# Mutating a nanobody against a DUF3006 protein

The target was a bacterial DUF3006 domain-containing protein.

Target sequence: MAESIEEGSLVFVADGEDGVGAVRRLLPEENAVIVYIENSGDFLIPASGVRAVHAGKVMLDLDHLSRPVLEAIGRARKSEYPH

Starting nanobody, numbered sequentially rather than by an antibody scheme: QLQLVESGGGLVQAGGSLRLSCTASGSIYIAGWFRQGPGKEREFVAVISGDGGTTYYVDSVKGRFTISRDNAKNTLYLQMNSLKSEDTAVYYCAAYTELYSPEKYWGKGTRVTVSS

All structures and binding effects described here were computed and would need to be confirmed by experiment.

## I30N, V47Q and Y56T

Owing to I30N, V47Q and Y56T, the predicted complex weakened greatly. Binder Ile30 had rested on target Leu27 and Ile34, while binder Val47 and Tyr56 both met target Leu44. The mutant could not be placed reliably, perhaps because its polar replacements covered these hydrophobic strand residues poorly. The starting sequence remained the working design.

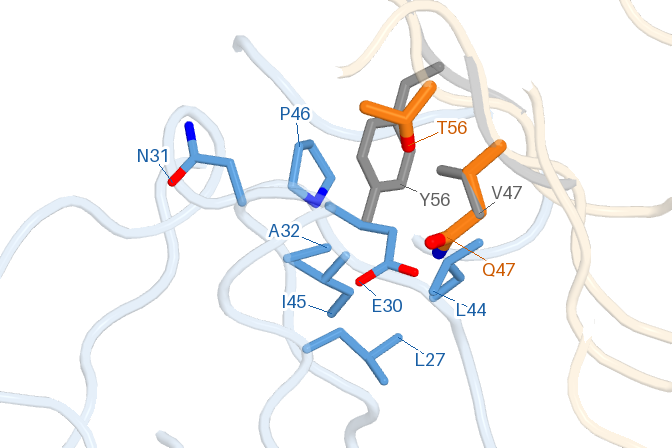
Y56T and V47Q, laid onto the earlier pose, with old side chains gray, new ones orange and target residues, including Glu30, Leu44 and Pro46, blue. In every panel, a dashed line is a polar contact in that particular model; the text goes by what most predictions agree on, which may be fewer bonds.

## S49T, G52N and S101A

With S49T, G52N and S101A, predicted binding improved over the working design. Binder Thr49 kept the contact with target Leu44. In the binder's second binding loop, where glycine had lacked a steady partner, Asn52 lay against target Phe43 and hydrogen-bonded to the backbone of target Asp42. Nearby, binder Thr54 gained a contact with target Phe43 and a hydrogen bond to the backbone of target Leu44. In the third loop, the backbone of binder Ala101 bonded to target Arg25. Closer pairing with the target's strands may have explained the gain, and all three mutations were carried forward.

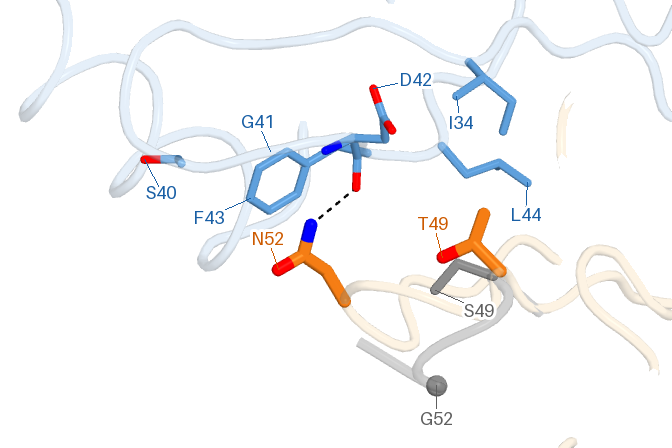
G52N and S49T near target Asp42, Phe43 and Leu44, with the old binder laid onto the new pose.

## V47I, N52R and L99I

V47I, N52R and L99I left the binder holding the target less tightly, according to the prediction. Binder Ile47 kept valine's partners, but Ile99 traded target Arg24 and Ile34 for Asp42. Binder Arg52 lost the asparagine's hydrogen bond and brought its positive charge near target Arg75, while binder Thr54 lost its new contacts. Either loop could have been responsible.

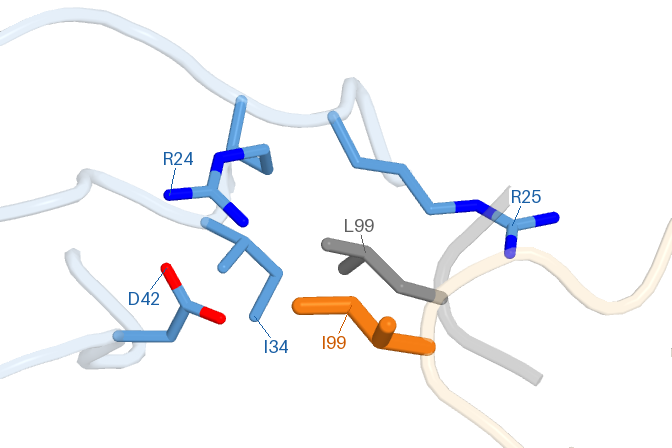
L99I beside target Arg24, Arg25, Ile34 and Asp42.

## Y96W

The Y96W mutation hurt predicted binding. Tyr96, in the binder's third loop, had leaned on target Arg25, and tryptophan reached target Leu27 and Glu30 as well. The added contacts did not explain the loss, although the larger ring may have fitted awkwardly.

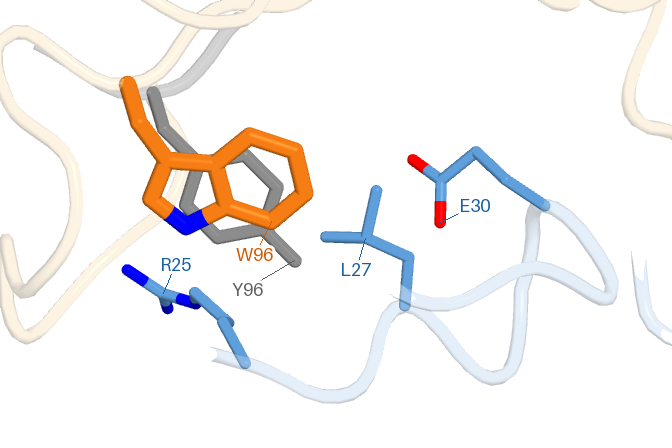
Y96W beside target Arg25, Leu27 and Glu30.

## T54V, Y56F and K104Y

The mutant carrying T54V, Y56F and K104Y was predicted to bind far less tightly than the working design. No dependable pose emerged. Valine lacked the hydroxyl with which binder Thr54 presumably bonded to the target backbone, and tyrosine could not replace the salt bridges from binder Lys104 to Glu29 and Glu30 in a target helix. Both were plausible costs, but neither was isolated.

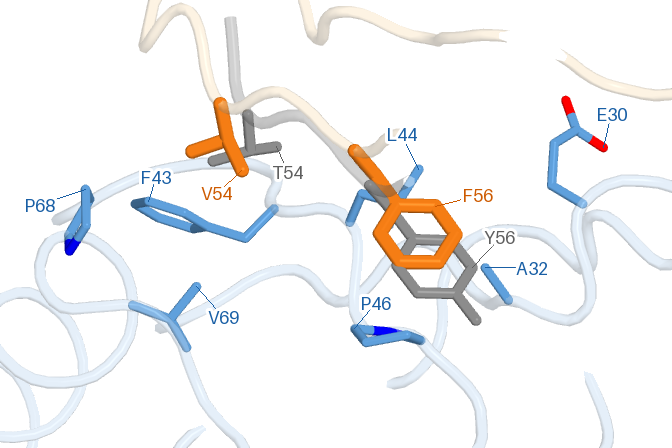
Y56F and T54V near target Phe43, Leu44 and Pro46.

## D51A, N52D and Y56F

When the binder took on D51A, N52D and Y56F, its modelled engagement with the target was impaired. Binder Ala51 removed a negative charge near target Asp42, but binder Asp52 introduced another and lost the hydrogen bond to that residue's backbone. Binder Thr54 also lost its hydrogen bond, whereas Phe56 retained tyrosine's contacts. The lost bonds may have outweighed any relief from repulsion.

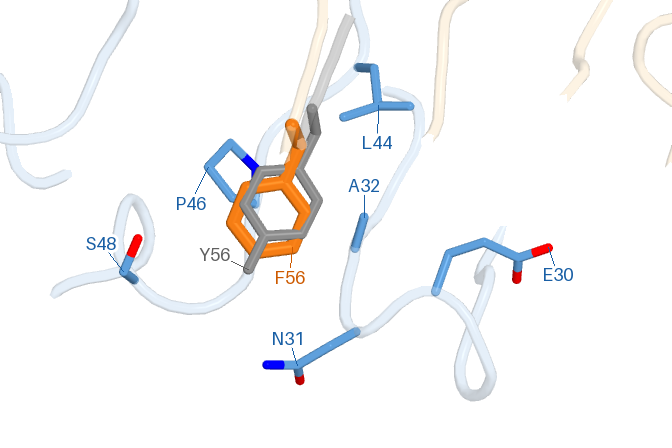
Y56F near target Ala32, Leu44 and Pro46.

## Y29F, I30E and N52V

With Y29F, I30E and N52V, the computed complex became much weaker, and its arrangement was uncertain. Glutamate put a charge where binder Ile30 had touched target Leu27, and valine lacked the hydrogen-bonding amide of binder Asn52. Either might have unsettled the interface.

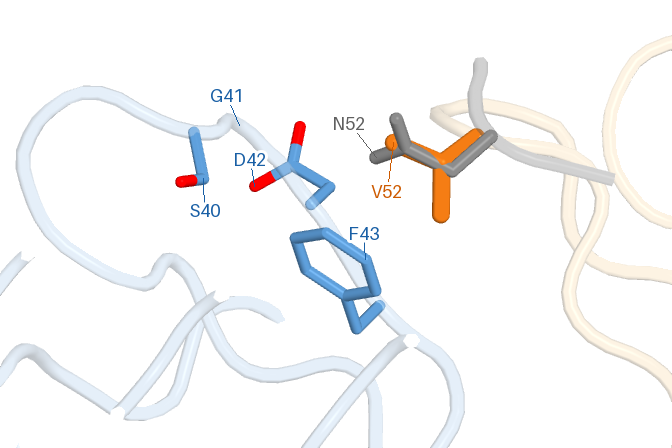
N52V, laid onto the earlier pose, near target Ser40, Asp42 and Phe43.

## E98D

Under E98D, predicted binding deteriorated relative to the working design. Both acids only grazed target Arg25, but binder Tyr100 lost its hydrogen bond to the backbone of target Arg24. The shorter side chain may therefore have acted indirectly, through the shape of the third loop.

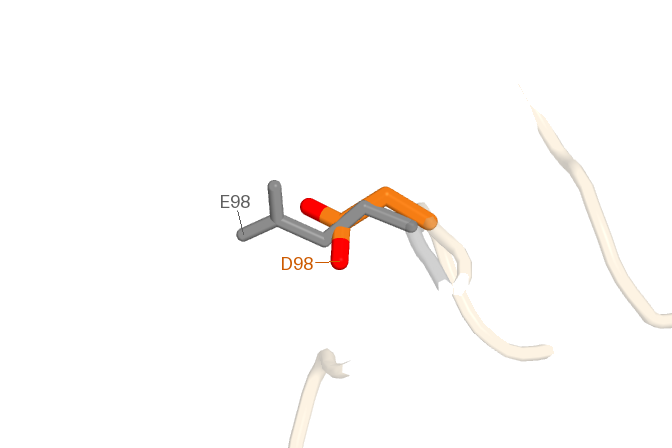
E98D, with no target residue close enough to be drawn.

## I30N

I30N alone was expected to leave the binder attached far less tightly. Binder Ile30, in the first loop, had covered target Leu27, and the mutant found no convincing pose. Since asparagine is not much smaller but is far more polar, the result suggested a need for hydrophobic contact here.

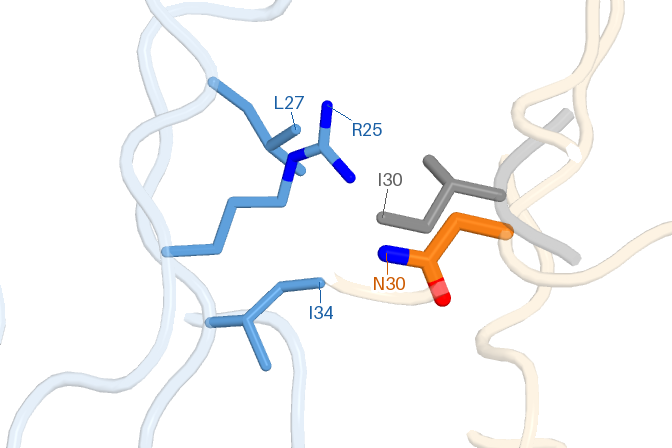
I30N beside target Arg25, Leu27 and Ile34.

## T54S

The T54S mutation helped predicted binding and entered the working design. Binder Ser54 kept the contact with target Phe43 and the hydrogen bond to the backbone of target Leu44, and now also nestled against that leucine. Binder Asp51 gained a bond to the backbone of target Asp42, and binder Tyr56 reached target Ala32. Dropping a methyl group while keeping the hydroxyl apparently let the loop settle closer.

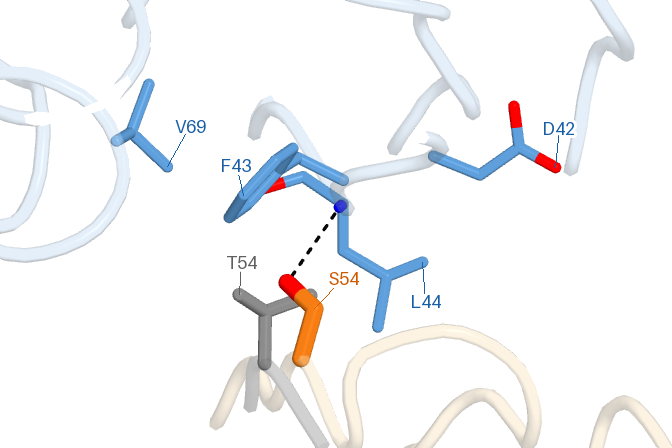
T54S beside target Asp42, Phe43 and Leu44.

## Y96F

The Y96F mutant was predicted to bind about as tightly as the working design and was not retained. Both rings lay against target Arg25, suggesting that the tyrosine hydroxyl contributed little.

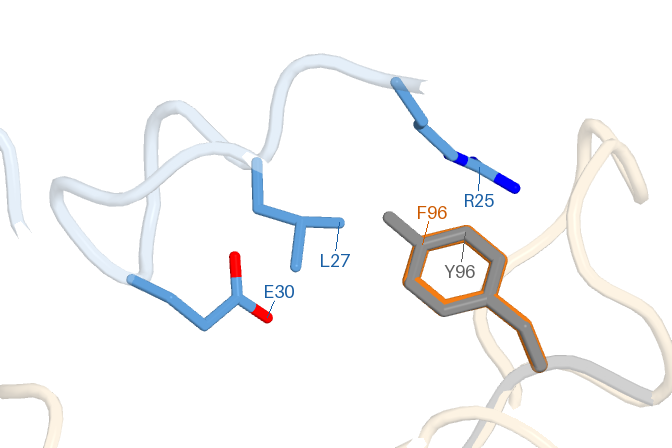
Y96F beside target Arg25, Leu27 and Glu30.

## S54T, A101S and K104R

Once the binder acquired S54T, A101S and K104R, its predicted engagement suffered. Binder Ser101 and Arg104 preserved their predecessors' hydrogen bond and salt bridges. However, binder Thr54 no longer packed against target Leu44, and the recently gained hydrogen bond to target Asp42 and contact with target Ala32 disappeared. This reversal pointed to the restored methyl group, without clearing the other mutations.

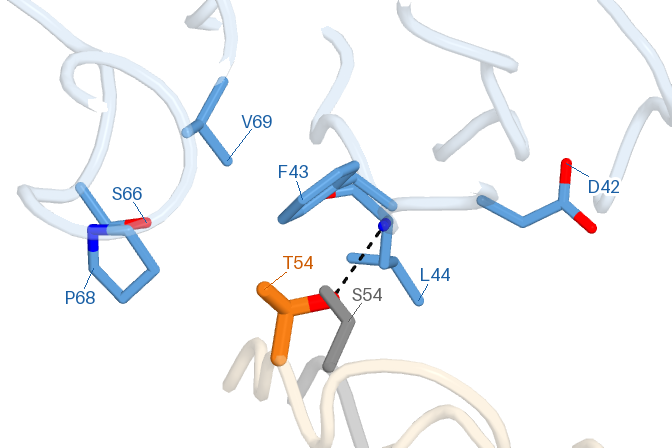
S54T near target Asp42, Phe43 and Leu44.

## I30F, E103Y and K104R

Owing to I30F, E103Y and K104R, the modelled complex weakened sharply. Binder Phe30 still met target Leu27 and Ile34 and added Arg25. Binder Arg104 kept the salt bridges, and position 103 still had no steady partner. Binder Asp51 lost its packing against target Asp42, but the contacts offered little explanation for so large a decline.

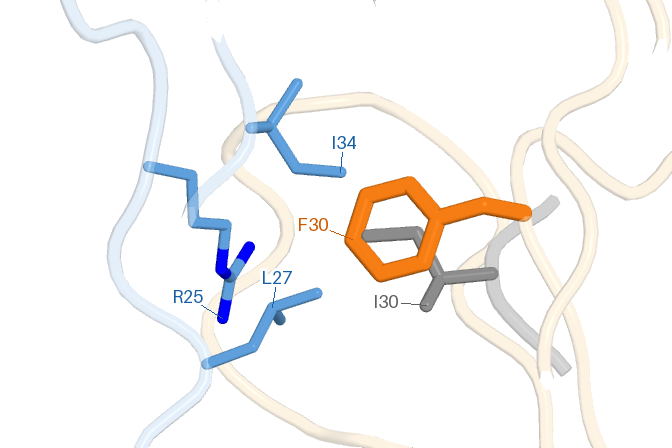
I30F beside target Arg25, Leu27 and Ile34.

## I28M

With I28M, predicted binding held steady, and the working design was unchanged. Neither side chain at this first-loop position made lasting contact with the target. Binder Asp51 lost its packing against target Asp42 at no evident cost.

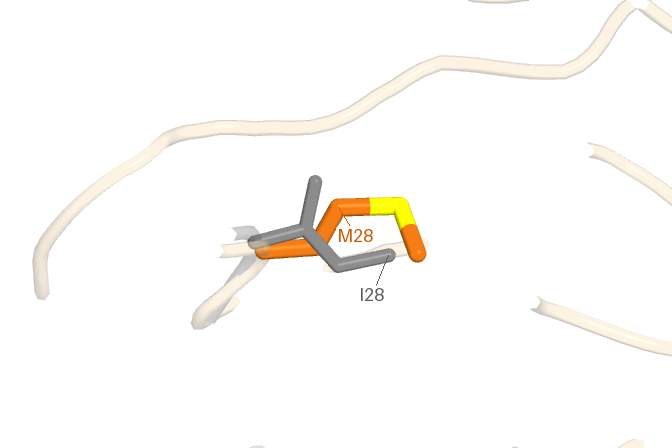
I28M, with no target residue near enough to be shown.

## I28M, G53D and Y96F

Together, I28M, G53D and Y96F were predicted to leave the binder holding more tightly, and all three were carried forward. Binder positions 28 and 53 remained without steady partners, and Phe96 stayed on target Arg25. Binder Asp51 disengaged from target Asp42, giving up a hydrogen bond but also a close approach of like charges, which may have helped. I28M and Y96F had each been neutral, so the gain could have come from G53D or from the combination.

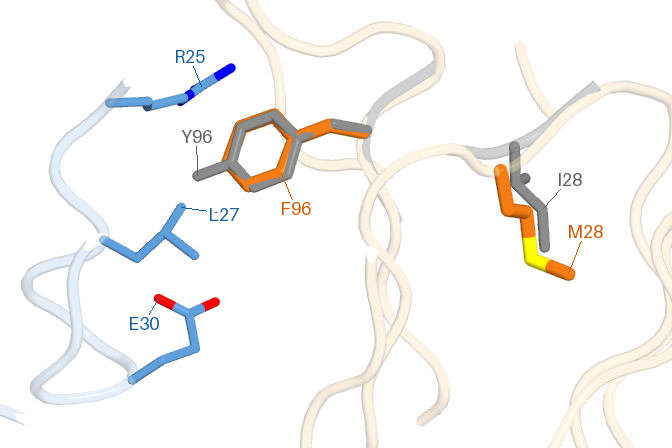
Y96F and I28M, shown with target Arg25, Leu27 and Glu30.

## F96E

The F96E mutation harmed computed binding. Binder Glu96 formed a salt bridge with target Arg25, but the ring contact was gone, as was the backbone hydrogen bond from binder Ala101 to the same arginine. A charge pair seemed a poor substitute for those interactions.

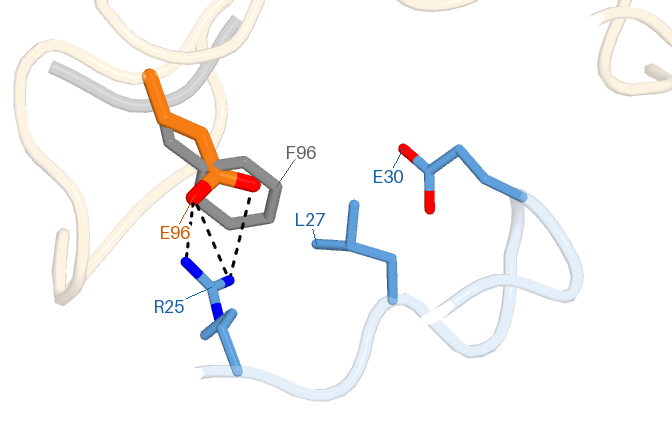
F96E beside target Arg25, Leu27 and Glu30.

## L99Q

The L99Q mutant was expected to bind much less tightly than the working design. Binder Gln99 kept leucine's interactions with target Arg24 and Arg25 but lost contact with target Ile34, as did binder Thr49. Binder Tyr100 also lost its hydrogen bond. Uncovering hydrophobic Ile34 was a likely cost, and a new salt bridge between binder Arg42 and target Glu29 did not compensate.

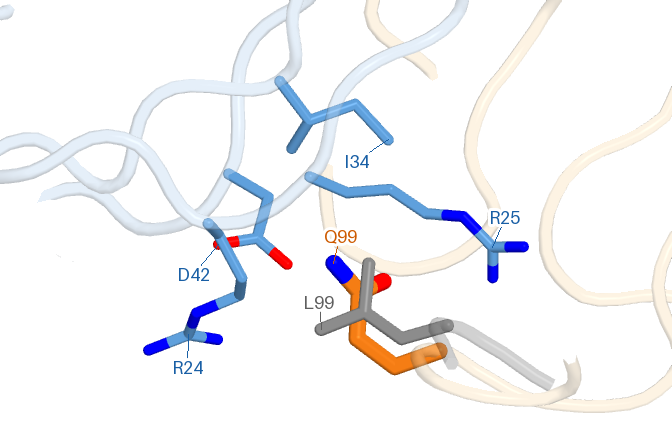
L99Q beside target Arg24, Arg25, Ile34 and Asp42.

## N52F, F96W and A101R

When the binder took on N52F, F96W and A101R, its predicted engagement was severely impaired, and no reliable pose remained. Phenylalanine could not reproduce the hydrogen bonds from binder Asn52 to the target backbone at Ser40 and Asp42. Binder Trp96 had already been unfavorable alone, and Arg101 may have been repelled by target Arg25.

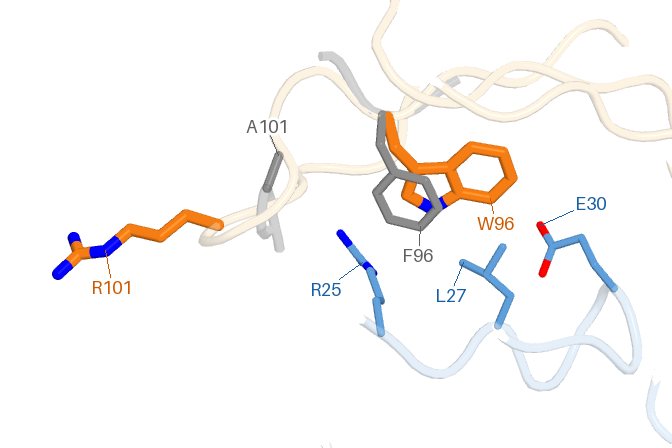
F96W and A101R, laid onto the earlier pose, near target Arg25, Leu27 and Glu30.

## V47F, L99N and P102W

With V47F, L99N and P102W, the predicted complex weakened greatly and its geometry became uncertain. A polar residue again replaced binder Leu99, while bulky rings replaced binder Val47, next to target Glu30 and Leu44, and binder Pro102, at the rim of the interface. Lost hydrophobic contact and crowding were both possible causes.

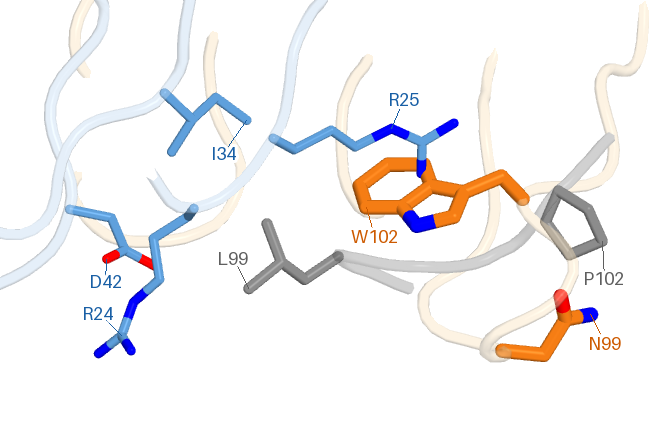
L99N and P102W, laid onto the earlier pose, near target Arg24, Arg25 and Ile34.

## The resulting design

The best design carried I28M, S49T, G52N, G53D, T54S, Y96F and S101A. It was predicted to bind far better than the starting nanobody, through a confidently modelled interface.

Final sequence: QLQLVESGGGLVQAGGSLRLSCTASGSMYIAGWFRQGPGKEREFVAVITGDNDSTYYVDSVKGRFTISRDNAKNTLYLQMNSLKSEDTAVYYCAAFTELYAPEKYWGKGTRVTVSS

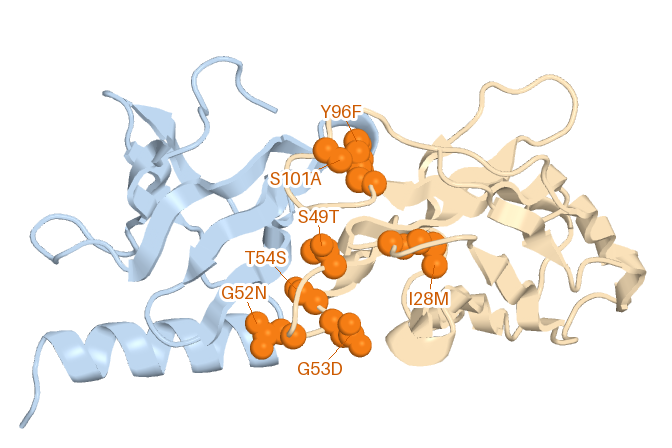
The whole final complex, with the target pale blue, the binder pale orange and side chains that differ from the start as orange spheres.

## What the target asked of a binder

The predictions favored aliphatic side chains over target Leu27 and Ile34, supplied by binder Ile30 and Leu99. A single polar replacement at either position was very costly. Binder Val47, Thr49 and Tyr56 extended this cover around target Leu44, although their separate contributions were untested.

Along the target strand from Ser40 to Leu44, the favored designs offered compact hydrogen-bond donors: asparagine at binder position 52 and serine, in preference to threonine, at 54. Target Arg25 was best met by phenylalanine or tyrosine at binder position 96, together with backbone hydrogen bonds from binder Leu99 and Ala101. Target Glu29 and Glu30 paired with a positive charge, binder Lys104.

The changes to avoid were polar residues at binder positions 30 and 99, tryptophan or glutamate at 96, and shortening Glu98. More tentatively, because these mutations came only in groups, the predictions also argued against replacing binder Asn52 or removing the charge at 104.